# Shaping a minibinder against a DinB-like protein

The starting design was a 64-residue helical minibinder that lay with its second helix across the target, a bacterial DinB-like domain-containing protein.

Target sequence: MLMHFIYFHDATAWGIQSAALGGPPWPVPADSDTVNEVCRRLHEHESLDELLTQLRQAHARLVRAARSAPDLDTPCFQRATGELMTGRQRLELLAHHWAEHVRELQEAAKRP

Starting binder: MEALIINILEILKNPKISKQQKILRVTWAIIQIDEELKNGKISDKEYREAYQELYKAYVKLKNQ

Predicted structure:
């Protein structure tokens, strides 16, 4: 779970930054299971503390990219189908998926 | 396949590209060759050769 969020944060940040400089849309991988498998493999030897540090840093990079973007409605991502996605759409998707994960953790922490 | 690796090697040589962006691009490339292997678009030999190059680059970047 945490491992692919590092990737998603950085890919989102880069797509937004690149589009702001006139670059082409970032290619979204076709298969999320493959993304998860690769990310798990590449991070398998890292401690939880190392993963959380990387995630915080990736989140900071994403916030900076989003704040610096002149227009979040510019296409920044392209799905494997060819469909374009704006930075705003990508951020909303990431935030929604992340919020669901956080909500589940918060509910678990409230248990008597 | 060759175009993917050549592109990554050019990115890795560019001193203006940050370590974190290089790691992202190498990770993306590994995802692409895993997908291509699963979809039968490359042979096991092509996959092993590309993966060896990409993983070596990944480890080198992570250890900087």
């Amino acid at each position: 779970m945490l491992m692919h969020f590092i990737y998603f944060h950085d890919a989102t940040a880069w797509g937004i930054q690149s589009a702001a400089l006139g670059g082409p849309p970032w290619p979204v991988p076709a298969d999320s299971d493959t993304v998860n498998e690769v990310c798990r493999r590449l991070h398998e030897h890292e401690s939880l503390d190392e993963l959380l540090t990387q995630l915080r840093q990736a989140h900071a990079r994403l916030v900076r990219a989003a704040r610096s973007a002149p227009d979040l409605d510019t296409p920044c991502f392209q799905r494997a189908t060819g469909e374009l996605m704006t930075g705003r759409q990508r951020l909303e998707l990431l935030a929604h998926h992340w919020a669901e994960h956080v909500r589940e953790l918060q509910e678990a922490a409230k248990r008597p | 396949m060759e175009a993917l690796i050549i592109n990554i090697l050019e990115i890795l040589k560019n001193p203006k590209i940050s370590k974190q962006q290089k790691i992202l691009r190498v990770t993306w490339a590994i995802i692409q060759i895993d997908e291509e292997l699963k979809n039968g678009k490359i042979s096991d030999k092509e996959y092993r050769e590309a993966y060896q190059e990409l993983y070596k680059a990944y480890v080198k970047l992570k250890n900087q």

The binder's second helix ran from the target's Trp14 and Trp26, over Val38 and Leu42, to the acidic Asp31 and Glu37. Its third helix added contacts around the target's Arg41 and Leu42. Every structure and binding effect here is a computed estimate, and none was measured. Each variant was compared with the baseline, the best design up to that point.

## The ends of the second helix

The model suggested that p.Glu35Ile left affinity where it was. The binder's Glu35 had hydrogen-bonded to the backbone of the target's Ala30 and Asp31. Isoleucine lost those bonds but still leaned against target residues Asp31 and Thr34, perhaps making up the difference through nonpolar contact.

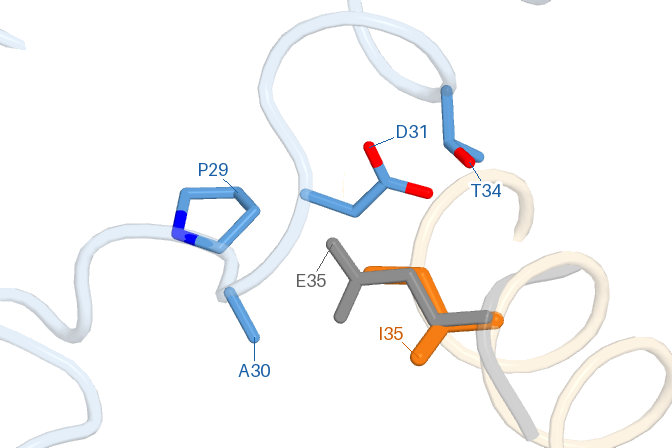
The p.Glu35Ile change near the target's Ala30, Asp31 and Thr34, with the old side chain gray, the new one orange and target residues blue. Dashes in these pictures mark polar contacts in a single prediction; the text follows the consensus of the predictions, so the two can differ.

After p.Ile17Phe, the binder was predicted to hold on about as tightly as the baseline. Ile17, in a binder loop, had no lasting contact with the target. Phenylalanine reached the target's Trp14, but this peripheral aromatic contact apparently added little.

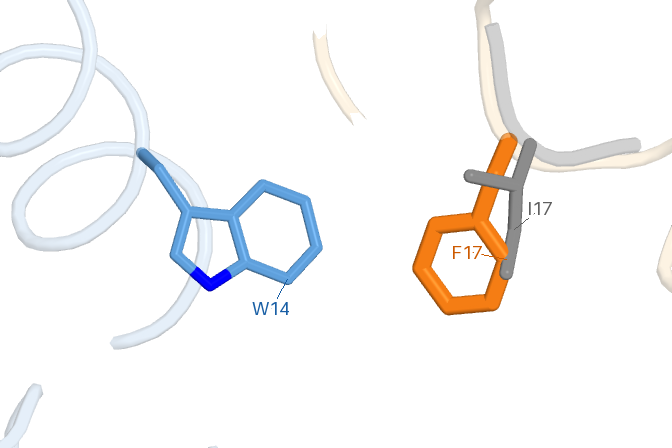
The p.Ile17Phe change beside the target's Trp14.

With p.Lys38Arg, the binder appeared in the model to bind less tightly. Its Lys38 had formed salt bridges with the target's Asp31 and Glu37 and a hydrogen bond to Thr34. Arginine lost the Glu37 bridge, and the binder's Glu35 no longer rested against Asp31. Positive charge alone was evidently insufficient; lysine's compact tip may fit better between the two acids.

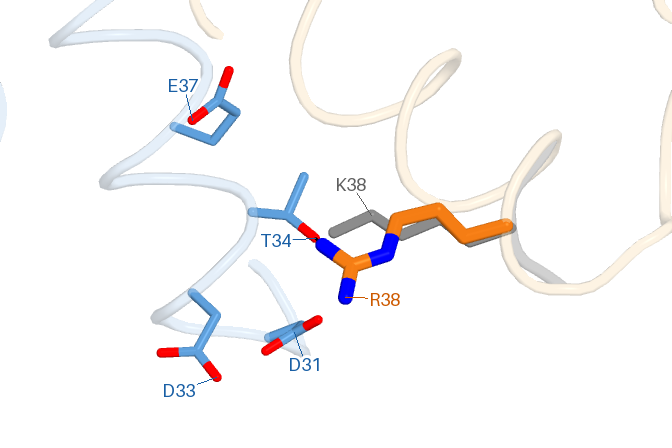
The p.Lys38Arg change with the target's Asp31, Thr34 and Glu37.

## The aromatic patch and neighbouring valines

Modelled affinity stayed level with p.Leu24Pro. The binder's Leu24 had touched the target's Tyr7, Asp10, Ala11, Trp14 and Trp26, whereas proline kept only Tyr7 and Asp10. Proline usually strains a helix, but new contacts may have compensated: the binder's Arg25 met the target's Trp14, and its Trp28 met Pro29.

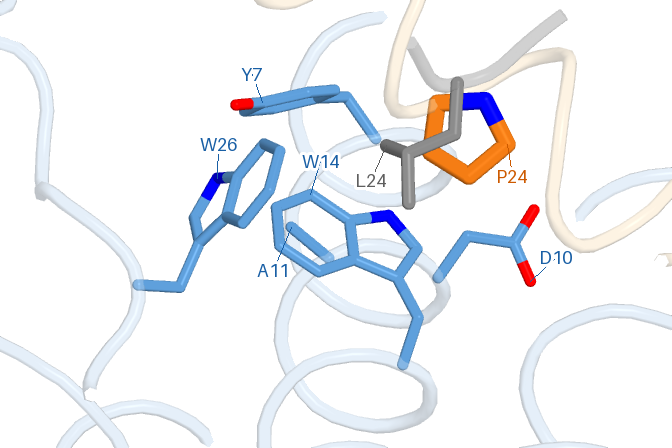
The p.Leu24Pro change among the target's Tyr7, Asp10, Ala11, Trp14 and Trp26.

After p.Ile31Val, the binder's expected grip matched the baseline's. Shorter by one carbon, valine no longer reached the target's Tyr7 but stayed against Pro29, Val35 and Val38. That hydrophobic cluster was probably what mattered here.

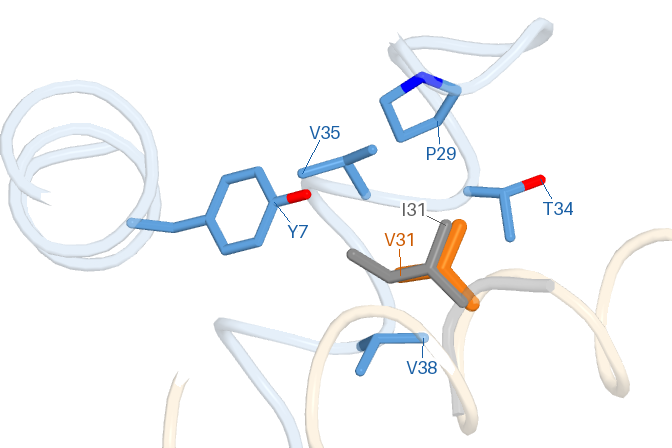
The p.Ile31Val change with the target's Tyr7, Pro29, Val35 and Val38.

With p.Ile30Trp, predicted binding was far weaker. Like the binder's Ile30, tryptophan touched the target's Val38 and Leu42, but its neighbours suffered. The binder's Asp34 left Val38, Tyr55 left Leu42, and Tyr51 lost its hydrogen bond to the target's Arg41. The bulky ring probably crowded a spot where both binder helices met the target.

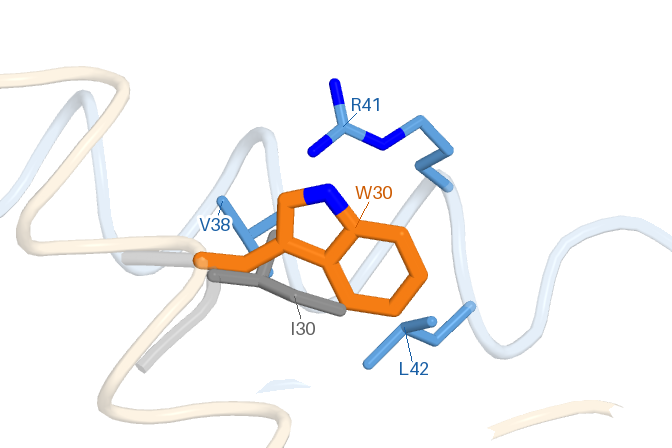
The p.Ile30Trp change beside the target's Val38, Arg41 and Leu42.

## Along the target's Trp26 loop

The model indicated that p.Trp28Met left affinity unchanged. The binder's Trp28 had lain against the target's Trp26 and Pro27, donating a hydrogen bond to the Pro27 backbone. Methionine gave up that bond, kept both nonpolar contacts and reached the target's Tyr7, so the large ring seemed dispensable.

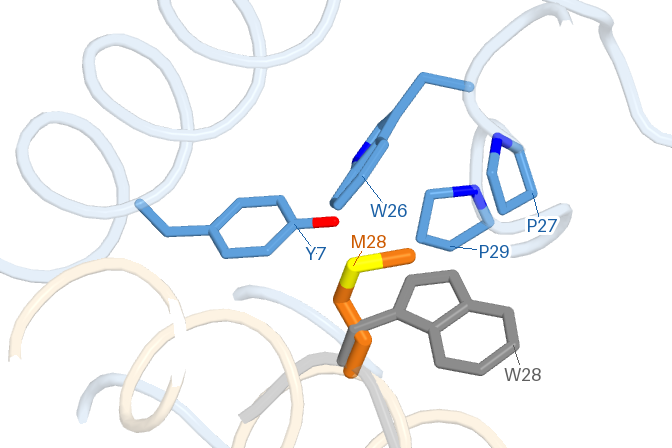
The p.Trp28Met change with the target's Tyr7, Trp26, Pro27 and Pro29.

After p.Trp28His, the binder was predicted to hold on more tightly than the baseline. Histidine also gave up the backbone bond, but it hydrogen-bonded to the target's Tyr7 and nestled against Trp26, Pro27 and Pro29. Although the binder's Thr27 lost touch with Tyr7, a small polar ring seemed to suit this site, pairing with the tyrosine as neither tryptophan nor methionine had. His28 joined the baseline.

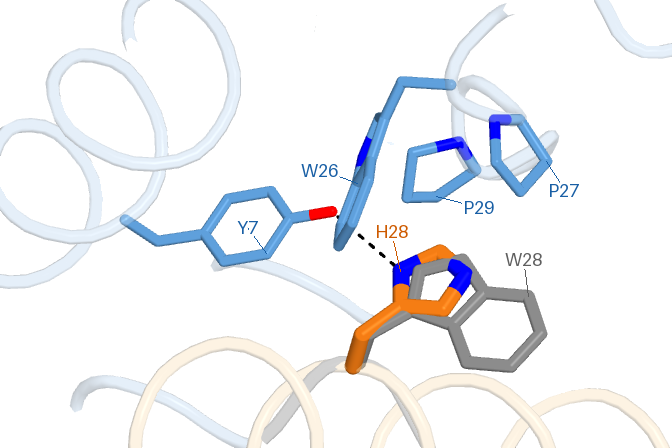
The p.Trp28His change with the target's Tyr7, Trp26, Pro27 and Pro29.

With p.Arg25His, computed binding was tighter. The binder's Arg25 had touched only the target's Trp26, while histidine met both Trp14 and Trp26. The binder's Gln21 also gained a hydrogen bond to the target's Gln17. A compact ring may sit better among the tryptophans than a long, flexible charged chain. This change was carried forward alongside His28.

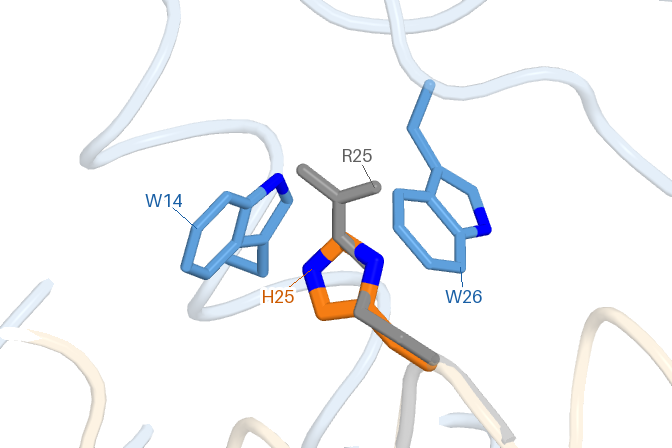
The p.Arg25His change beside the target's Trp14 and Trp26.

## The third helix and the hydrophobic middle

The model suggested that p.Tyr58Pro left affinity far lower. The binder's Tyr58 had rested on the target's Leu42 and hydrogen-bonded to its backbone; proline kept only the nonpolar contact. The binder's Tyr51 stopped leaning on the target's Arg41, its Lys62 switched hydrogen-bond partners from Gln54 to His43, and its Thr27 regained Tyr7. Proline probably distorted the third helix as well as removing a bond.

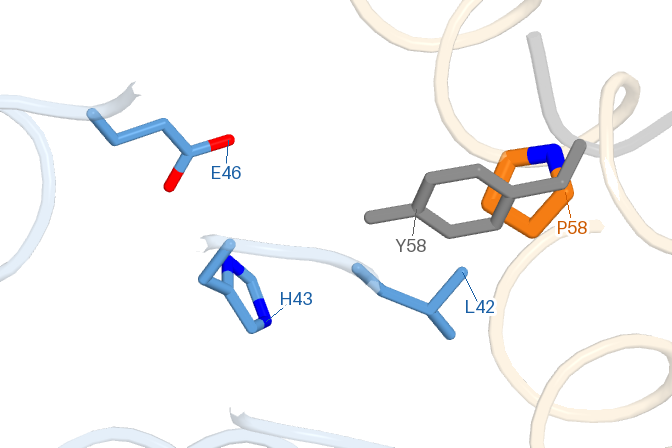
The p.Tyr58Pro change near the target's Leu42, His43 and Glu46.

After p.Leu24Val, the binder was expected to hold on more loosely than the baseline. Valine kept the target's Asp10, Ala11 and Trp26 but lost Tyr7 and Trp14. Elsewhere, the binder's Tyr58 lost its bond to the target's Leu42, although His25 gained one to Trp14 and Thr27 touched Tyr7. Shorter reach alone cannot explain the result, since proline was tolerated in the earlier baseline. Direct contact with Tyr7, which proline retained, may be the difference.

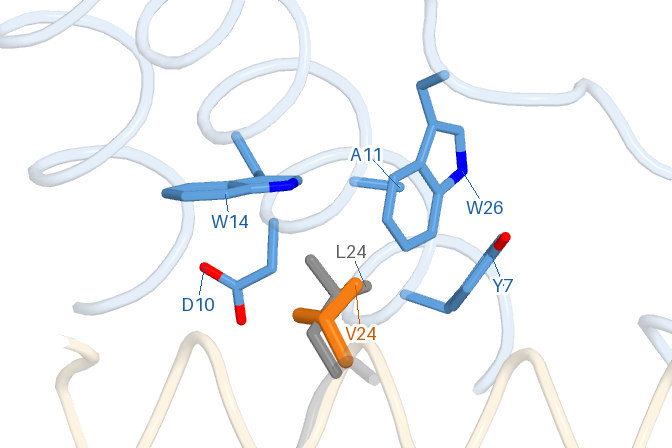
The p.Leu24Val change among the target's Tyr7, Asp10, Ala11, Trp14 and Trp26.

With p.Ile30Ala, the binder appeared in the model to bind much less tightly. Alanine only grazed the target's Val38 and Leu42, which isoleucine had covered. The binder's Asp34 came close to the like-charged target Glu37, while the binder's Gln21, His25 and Lys38 lost their links to Gln17, Trp14 and Asp31, respectively. Together with the tryptophan variant, this pointed to a site with a narrow size preference.

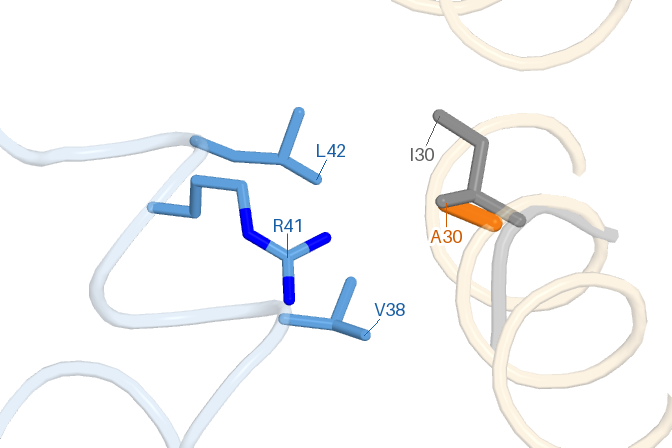
The p.Ile30Ala change beside the target's Val38, Arg41 and Leu42.

## The acidic edge and the periphery

Modelled affinity fell with p.Glu35Arg. Arginine lost glutamate's backbone hydrogen bonds and scarcely reached the target's Ala30, Asp31 and Thr34, forming no salt bridge despite the nearby acid. Isoleucine had lost the same bonds harmlessly, so the missing close contact was the likelier cause.

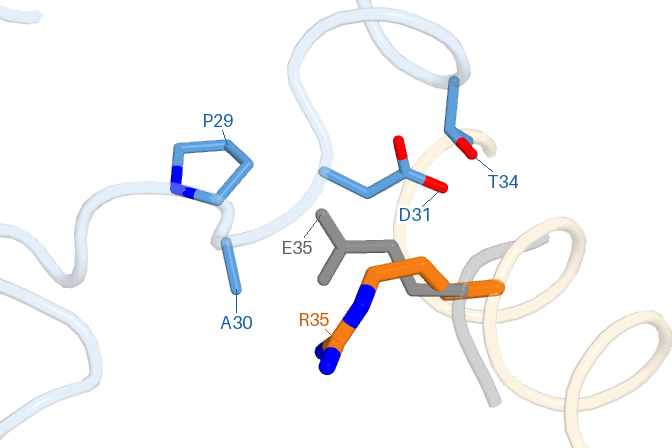
The p.Glu35Arg change near the target's Ala30, Asp31 and Thr34.

After p.Lys38Tyr, the binder's predicted hold was looser than the baseline's. Uncharged tyrosine found no steady partner, giving up lysine's links to the target's Asp31, Glu37 and Thr34, and the binder's Tyr51 no longer lay against the target's Arg41. As with arginine, the paired salt bridges were broken, which suggested that they mattered.

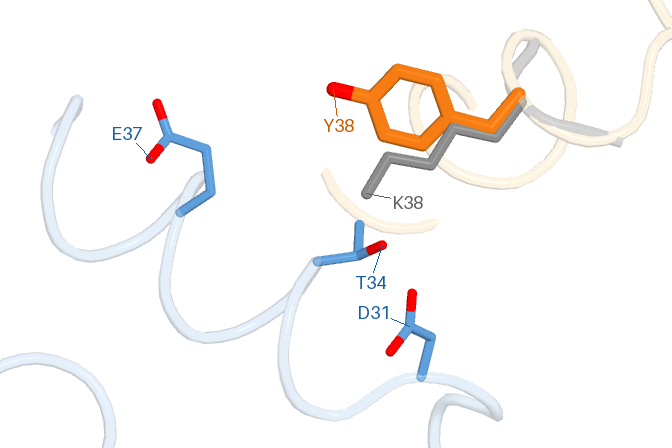
The p.Lys38Tyr change with the target's Asp31, Thr34 and Glu37.

With p.Glu53Ile, computed binding was just as tight. Neither side chain at this position in the binder's third helix made lasting contact with the target, which probably explains why removing the charge mattered so little.

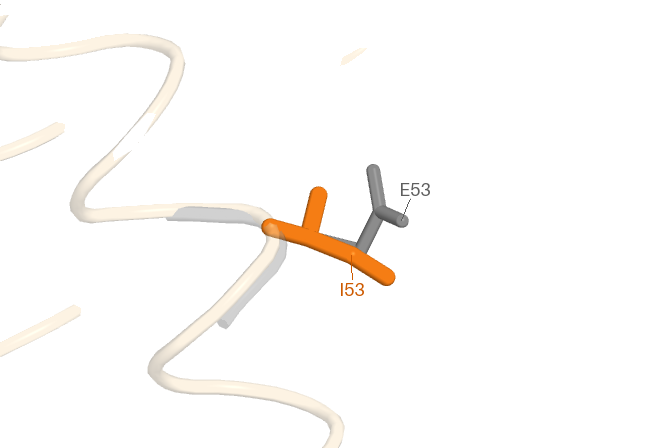
The p.Glu53Ile change, with no target residue close enough to be drawn.

The model suggested that p.Gln20Asp left affinity where it was. Aspartate kept glutamine's contact with the target's Arg61 and added a salt bridge to it. At the rim of an interface, such a pair may gain little over the same charges interacting with water.

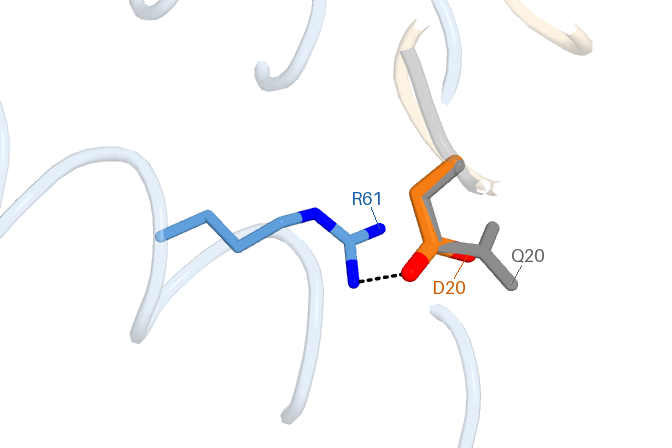
The p.Gln20Asp change beside the target's Arg61.

## What this target wants

The best design carried p.Arg25His and p.Trp28His. It was predicted to bind far better than the starting design, with a confidently modelled interface.

Final binder: MEALIINILEILKNPKISKQQKILHVTHAIIQIDEELKNGKISDKEYREAYQELYKAYVKLKNQ

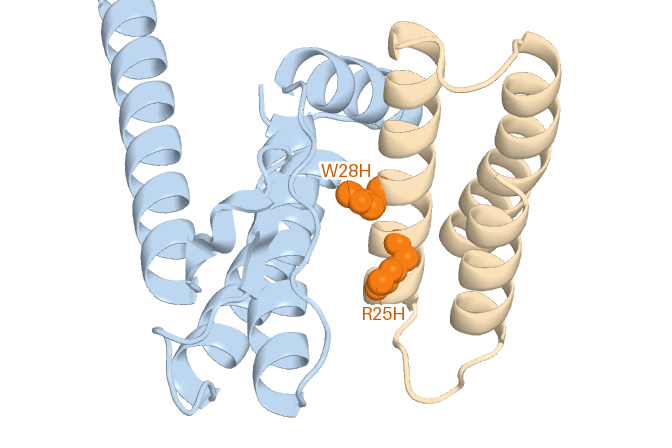
The final complex, with the target pale blue, the binder pale orange and the changed side chains, His25 and His28, as orange spheres.

The predictions favor small rings at the target's aromatic patch: binder His25 against Trp14 and Trp26, and His28 bonded to Tyr7, with Leu24 beside them. In the middle, they favor a medium-sized hydrophobic residue at binder position 30, where isoleucine covered the target's Val38 and Leu42, and either isoleucine or valine at 31. The binder's Tyr58 is worth keeping against Leu42, as is Lys38 bridging the target's Asp31 and Glu37. Position 35 appears to need close contact with that edge, which glutamate or isoleucine supplied.

The predictions argue against very large or very small residues at binder position 30, proline at 58, valine at 24, arginine at 35, and arginine or tyrosine at 38. Extra contacts at the rim, from binder positions 17 and 20, brought no expected gain.